# Swaps in a minibinder against a DUF2007 domain-containing protein

The target is a DUF2007 domain-containing protein from a Deltaproteobacteria bacterium.

Target sequence: MFETLEGVYATGDLFAIEVAKGVLESNGVFARIKEAGASPYPVSVVTGLADRILLTYPESAKRARELLRLAEEDGVLSGGSLLEG

Starting binder: SERKRRMLRAVVLYMFKEIRELAKEISELASDEKTLRIVKFIEEAVDRGEELIETKDLSEEEYERLMEYNAKAFNKLVSLMAKVEEELAQ

All structures and binding effects described here are computed predictions, and none has been measured.

## Trial 1: I38R

The I38R variant is predicted to bind the target far less tightly than the parent, which here is the starting binder. Ile38, on the binder's second helix, lies against target Asp74. Arginine might seem a natural partner for that acid, but the variant cannot be placed reliably on the target. A long, charged side chain may be hard to accommodate here. The parent stays.

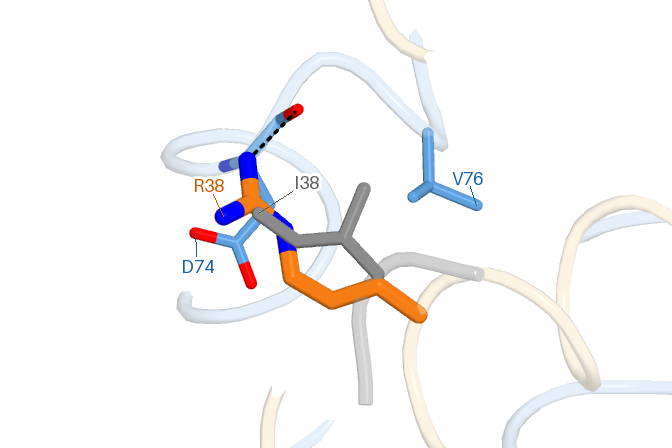
I38R beside target Asp74 and Val76, with the old side chain in gray, the new one in orange and the target's residues in blue. In every panel, a dashed line is a polar contact in that particular model; the description keeps to bonds found in a majority of the models.

## Trial 2: Y69I

The binder is altered by Y69I, and its predicted grip loosens sharply. Tyr69, on the binder's third helix, rests against target Phe15 and hydrogen-bonds to the backbone of target Val76. With isoleucine, no dependable binding arrangement emerges. The shorter, branched side chain probably cannot replace the reach and flat face of a ring. The swap is dropped.

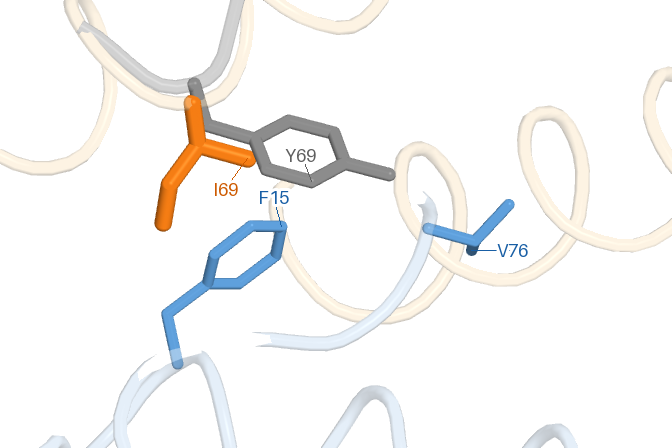
Y69I, overlaid on the parent's pose, with target Phe15 and Val76.

## Trial 3: I38K

Under I38K, the interface is expected to become weaker. Lysine replaces the isoleucine touching target Asp74, and the variant's position on the target is uncertain. The setback is smaller than with arginine, but both results suggest that a nearby acid is not reason enough to introduce a long cation. Ile38 remains.

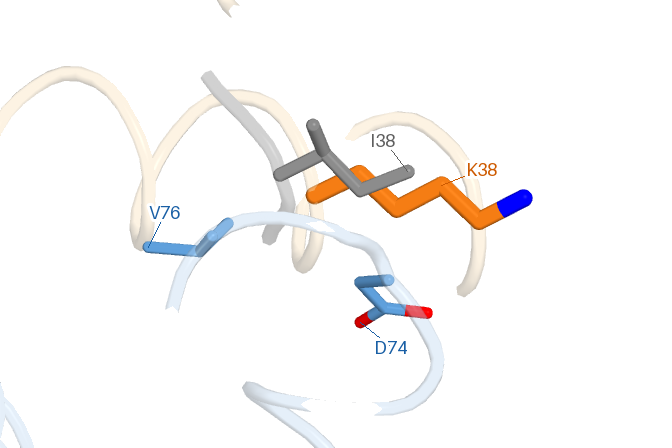
I38K with target Asp74 and Val76.

## Trial 4: L66I

The L66I variant binds more tightly than the parent in the prediction. Binder Leu66, on the third helix, touches target Phe15, and Ile66 does the same. Moving the branch closer to the backbone may suit the ring's surface better, though the unchanged contacts do not explain the gain. This variant becomes the parent.

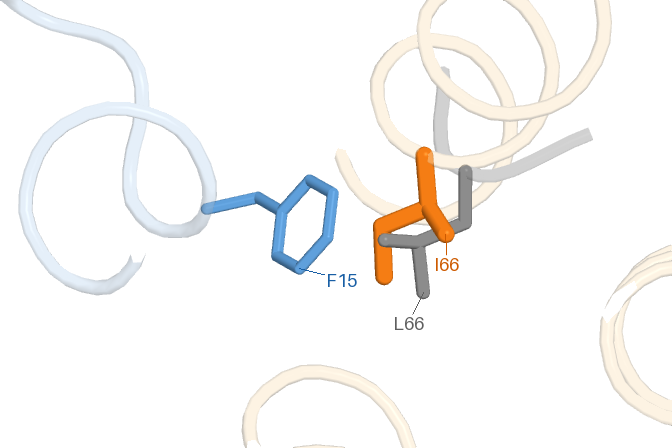
L66I with target Phe15.

## Trial 5: R48H

With R48H, the binder's computed hold on the target loosens. Binder Arg48, on the second helix, lies along target Glu18 and Gly22 and forms salt bridges with Glu18 and Glu25, while sitting near the like charge of Lys21. His48 hydrogen-bonds to both glutamates and touches Glu18, Lys21 and Gly22. Elsewhere, binder Glu44 reaches target Ser26 and binder Glu62 reaches target Leu14.

The added contacts bring no net benefit. A rigid, mostly neutral ring may fit among these charges less comfortably than a flexible arginine. The parent is unchanged.

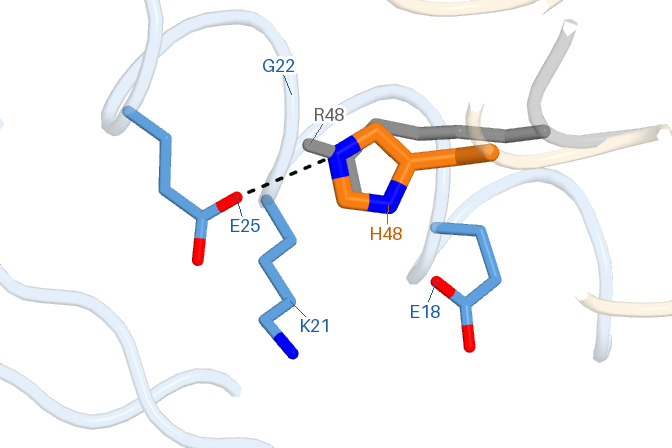
R48H with target Glu18, Lys21, Gly22 and Glu25.

## Trial 6: L52V

L52V is predicted to weaken the interface. Leu52, on the binder's second helix, spans target Leu14, Phe15 and Glu18. The shorter valine keeps Leu14 and Glu18 but no longer reaches Phe15. Binder Ile42 gains contact with target Val76, which apparently does not make up for the lost cover on the ring. Leu52 is kept.

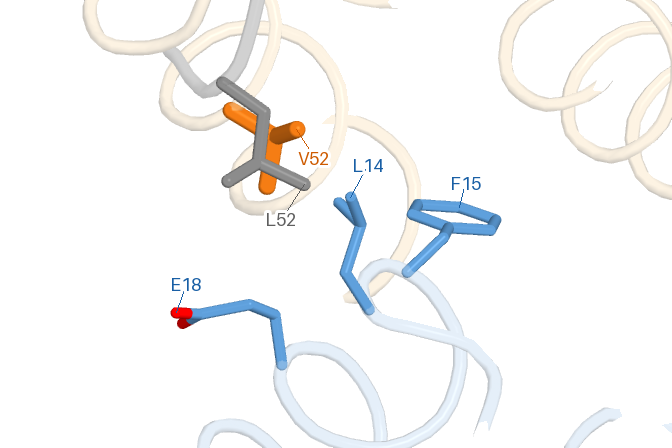
L52V with target Leu14, Phe15 and Glu18.

## Trial 7: I38R

I38R, now made on the parent carrying Ile66, again gives far weaker predicted binding. The parent's Ile38 touches target Asp74, while the arginine variant has no trustworthy placement. The change on the third helix has not made this site more tolerant of arginine, and the swap is discarded.

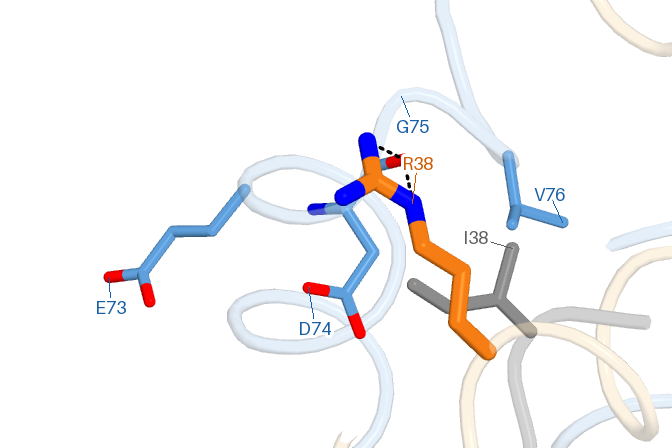
I38R with target Glu73, Asp74, Gly75 and Val76.

## Trial 8: Y69F

The binder takes Y69F, and its modelled grip tightens greatly. In the parent, Tyr69 contacts target Phe15 and Val76 and hydrogen-bonds to the Val76 backbone. Phe69 gives up that bond but stays against both side chains. Binder Phe41 also gains contact with target Leu70 and Asp74, and binder Arg65 forms a hydrogen bond to the backbone of target Ser78.

The ring appears to matter more than the hydrogen bond. A hydroxyl is costly to strip of water and must be positioned precisely, so removing it may let the surrounding interface settle more favorably. The parent now carries L66I/Y69F.

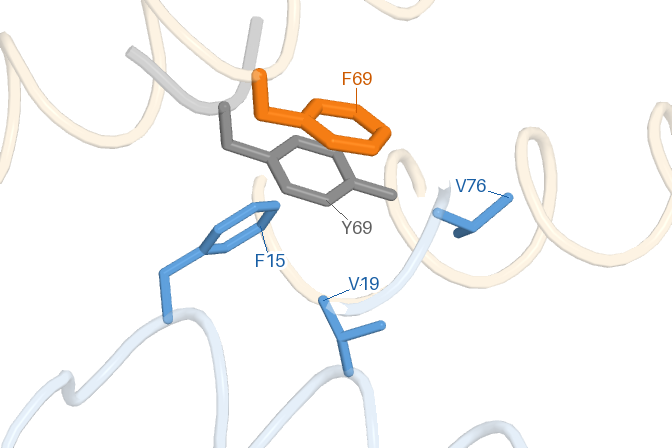
Y69F with target Phe15, Val19 and Val76.

## Trial 9: R37Y

Under R37Y, the interface is expected to become much weaker. Arg37, on the binder's second helix, leans on target Leu70 and forms a salt bridge with target Asp74. Arginine suits this pairing, with a hydrocarbon stem for the leucine and a positive tip for the acid. Tyrosine lacks the charge, and the variant's binding geometry is unresolved. The parent stands.

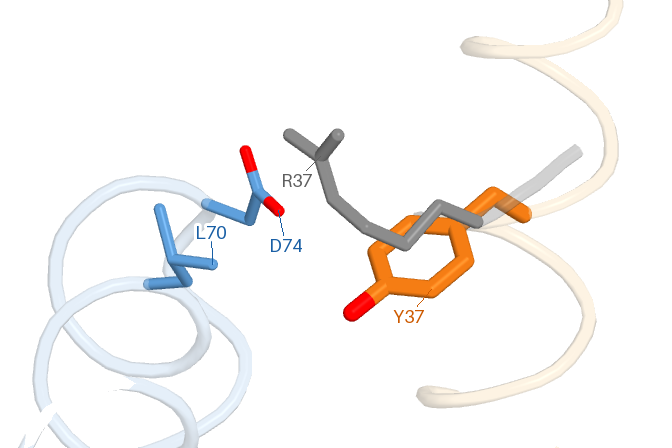
R37Y with target Leu70 and Asp74.

## Trial 10: F69V

The F69V variant is computed to bind far less tightly than the parent. Binder Phe69 touches both Phe15 and Val76 of the target, whereas the valine variant yields no credible complex. Together with the isoleucine result, this suggests that being hydrophobic is not enough and that the site needs a ring's size and shape. Phe69 stays.

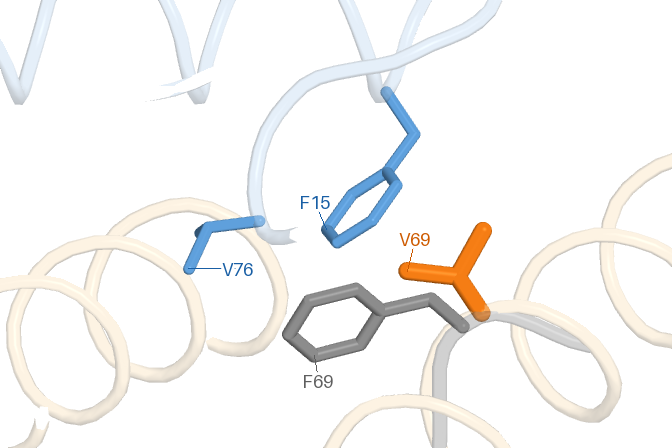
F69V, superimposed on the parent's pose, with target Phe15 and Val76.

## Trial 11: F69W

F69W leaves the predicted grip about as it was. Trp69 keeps phenylalanine's contact with target Phe15 and exchanges the packing against Val76 for a hydrogen bond to that residue's backbone. Binder Phe16 now meets target Phe15, while binder Arg65 loses its packing against target Asp13 and its hydrogen bonds to target Ser78.

These changes seem to balance. A larger ring is tolerated, and since tryptophan makes the backbone bond, that bond alone is unlikely to explain tyrosine's poorer showing. With no clear gain, the parent keeps Phe69.

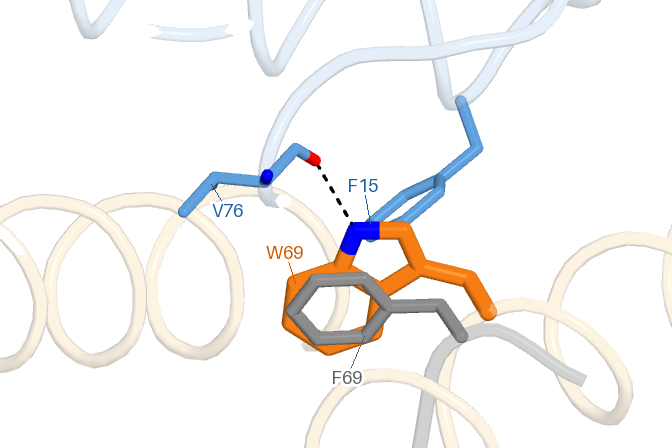
F69W with target Phe15 and Val76.

## Trial 12: R65Y

With R65Y, the modelled interface weakens greatly. Arg65, on the binder's third helix, lies against target Asp13, forms a salt bridge with it, and hydrogen-bonds to both the backbone and side chain of target Ser78. Tyr65 touches Asp13, Phe15 and Ala16 and keeps the Ser78 backbone bond, but loses the salt bridge and the side-chain bond. Broader packing seems a poor substitute for charge pairing at these target loops. Arg65 is retained.

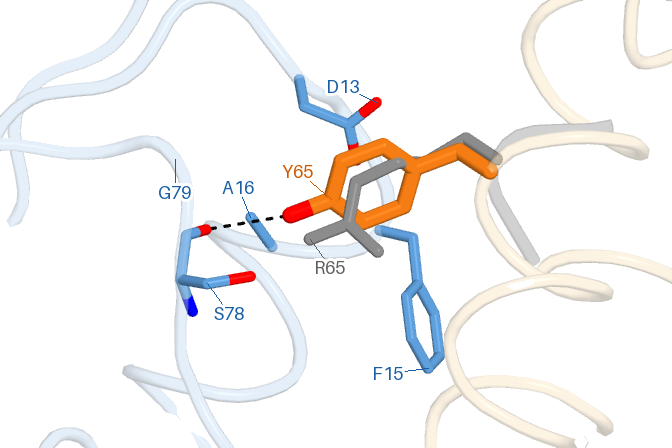
R65Y with target Asp13, Phe15, Ala16, Ser78 and Gly79.

## Trial 13: E44F

The E44F variant is predicted to bind much less tightly than the parent. Glu44, on the binder's second helix, sits against target Gly22, while Phe44 meets Ser26 instead. Binder Arg48 switches its salt bridge from target Glu25 to Glu18, and binder Arg65 loses its bond to the Ser78 side chain. A bulky ring may sit awkwardly against this stretch of target helix, although the contacts do not fully account for so large a drop. The swap is set aside.

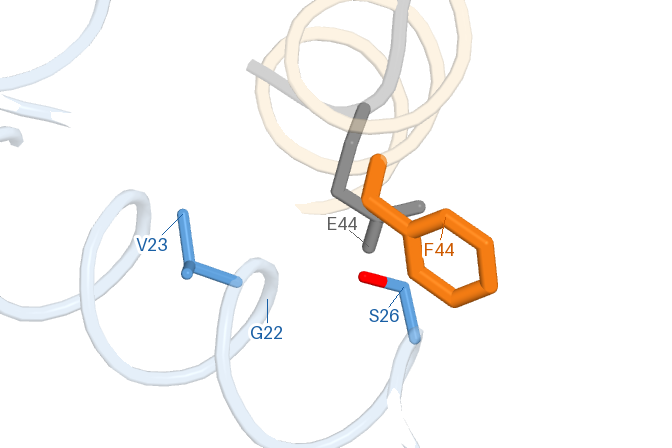
E44F with target Gly22, Val23 and Ser26.

## Trial 14: A45G

The binder is changed by A45G, and its expected hold slackens. Ala45, on the binder's second helix, sets its methyl group against target Val19. Gly45 only grazes Val19 and Phe15. New contacts, from binder Leu52 to target Glu18 and from binder Arg65 to target Phe15, do not rescue it. Losing the methyl probably leaves a small gap, and glycine also tends to destabilize helices. Ala45 stays.

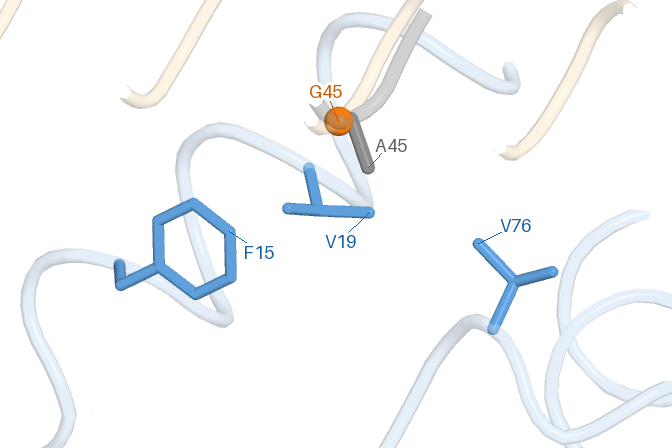
A45G with target Phe15, Val19 and Val76.

## Trial 15: I38T

Under I38T, the interface is predicted to become stronger. Binder Ile38 only rests against target Asp74, whereas Thr38 keeps that contact and adds a hydrogen bond. Threonine is branched like isoleucine but offers the acid a polar partner at short range, which may be why it fares better than lysine or arginine.

Other contacts shift too. Binder Ile42, Arg48 and Arg65 now touch target Val76, Val19 and Phe15, respectively. Arg48 moves away from target Lys21 and loses its salt bridge to Glu25, and Arg65 loses its bond to the Ser78 side chain. The new hydrogen bond may therefore be only part of the gain. The parent becomes I38T/L66I/Y69F.

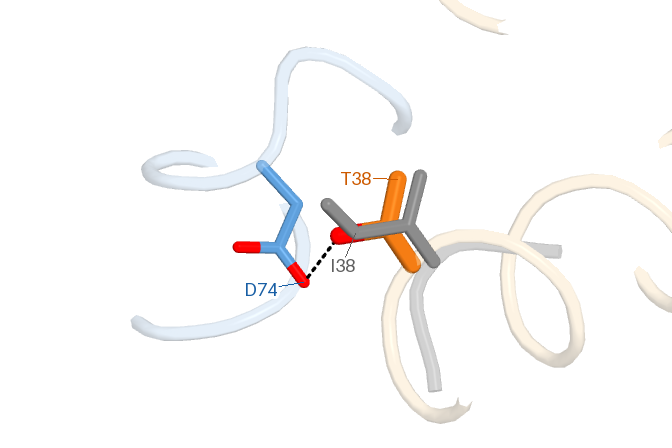
I38T with target Asp74.

## Trial 16: F41I

The F41I variant binds far less tightly than the parent in the computation. Phe41, on the binder's second helix, nestles among target Val23, Leu70, Ala71, Asp74 and Val76. Ile41 reaches only Val76, and binder Arg37 loses both its Leu70 contact and its Asp74 salt bridge. Binder Arg48 leaves target Val19 and pairs with Glu18 and Glu25, near Lys21, without repairing the loss. The ring appears to anchor this end of the interface and help hold its neighbor in place. The parent is kept.

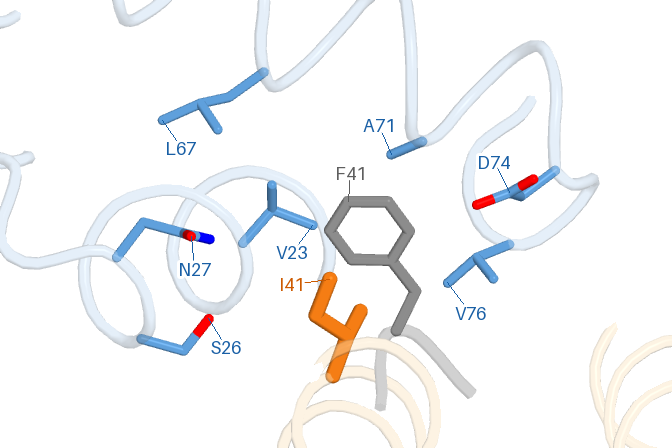
F41I with target Val23, Ser26, Asn27, Leu67, Ala71, Asp74 and Val76.

## Trial 17: R37Y

R37Y, this time on the parent carrying Thr38, loosens the predicted grip sharply. Where binder Arg37 engages target Leu70 and Asp74, Tyr37 makes no consistent contact with the target. Binder Ile42 also comes away from target Val76, and binder Arg65 from target Phe15. Having threonine next door evidently does not make the salt bridge to Asp74 expendable. Arg37 remains.

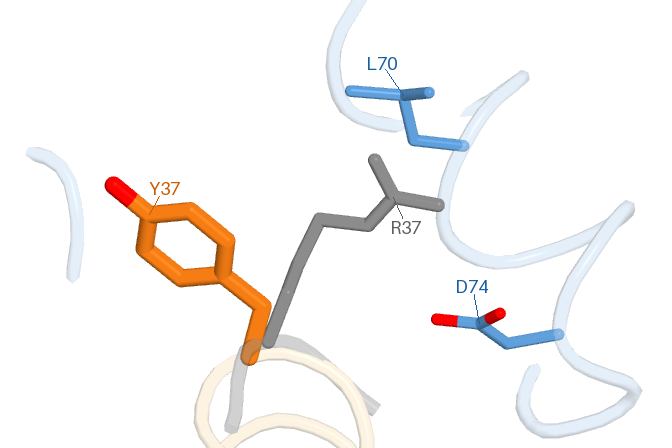
R37Y with target Leu70 and Asp74.

## Trial 18: R48A

Under R48A, the interface is expected to be neither stronger nor weaker. In this parent, binder Arg48 lies along target Glu18, Val19 and Gly22 without a salt bridge, and Ala48 still touches Glu18 and Val19. Binder Lys40 gains a hydrogen bond to target Asn27, binder Glu44 shifts from Gly22 to Ser26, and binder Ile42 and Phe69 lose contact with Val76.

The charge at position 48 looks dispensable in this background. Histidine's earlier cost may thus reflect its ring more than the missing charge, though it was tried on a different parent. The swap is not carried forward.

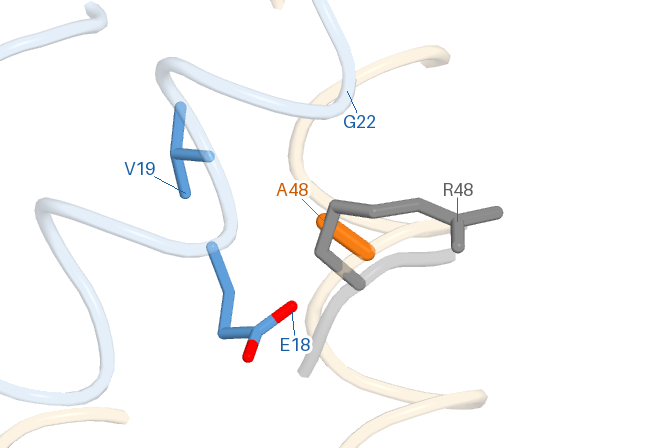
R48A with target Glu18, Val19 and Gly22.

## Trial 19: A45I

The A45I variant is predicted to bind far less tightly than the parent. Binder Ala45 fits against target Val19, but with isoleucine the complex can no longer be modelled with confidence. Crowding between the helices is a plausible cause. Since glycine also loses ground, the space seems to suit a methyl group. The parent is unchanged.

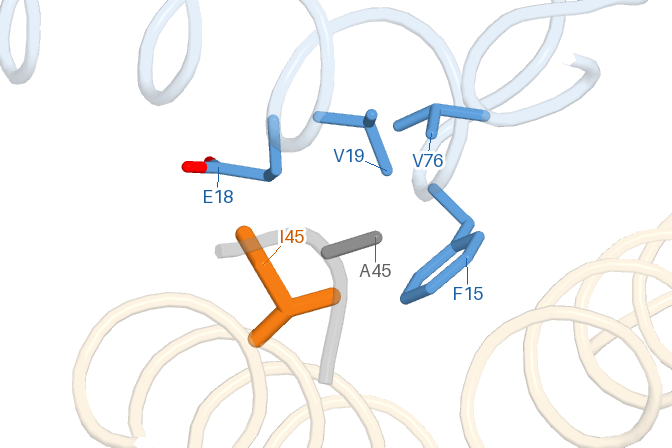
A45I with target Phe15, Glu18, Val19 and Val76.

## The resulting design

The best design overall is I38T/L66I/Y69F. It is predicted to bind far better than the starting binder, with a confidently modelled interface, and Y69F is the largest step.

Final binder: SERKRRMLRAVVLYMFKEIRELAKEISELASDEKTLRTVKFIEEAVDRGEELIETKDLSEEEYERIMEFNAKAFNKLVSLMAKVEEELAQ

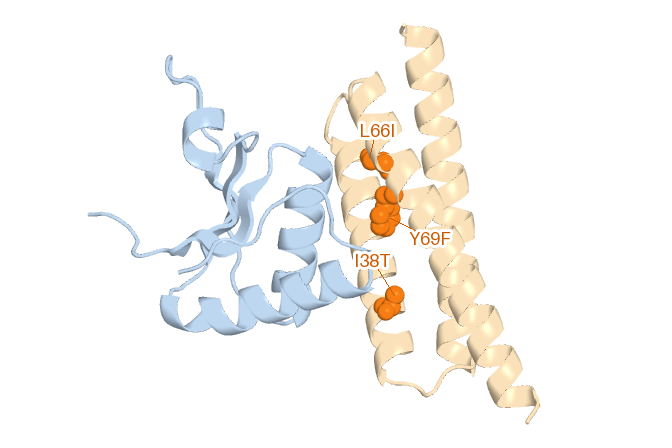
The whole final complex, with the target in pale blue, the binder in pale orange and the side chains that differ from the start as orange spheres.

## What this target wants from a binder

The predictions favor a hydrophobic center built around two binder rings. Phe41 fills the site lined by target Val23, Leu70, Ala71 and Val76. Position 69 needs a ring against target Phe15, with phenylalanine and tryptophan about equal and phenylalanine well ahead of tyrosine. Around that same target ring, isoleucine is preferred to leucine at binder position 66, and leucine to valine at 52. Position 45 favors alanine opposite target Val19.

At the edges, the predictions favor well-placed partners for the target's aspartates: Arg37 and a short, hydrogen-bonding Thr38 for Asp74, and Arg65 for Asp13 and nearby Ser78. Position 48 is less demanding, accepting arginine or alanine, though histidine does worse.

The swaps to avoid, on these predictions, are small branched side chains in place of the central rings, long cations at 38, tyrosine in place of Arg37 or Arg65, phenylalanine in place of Glu44, and either glycine or a bulky side chain at 45.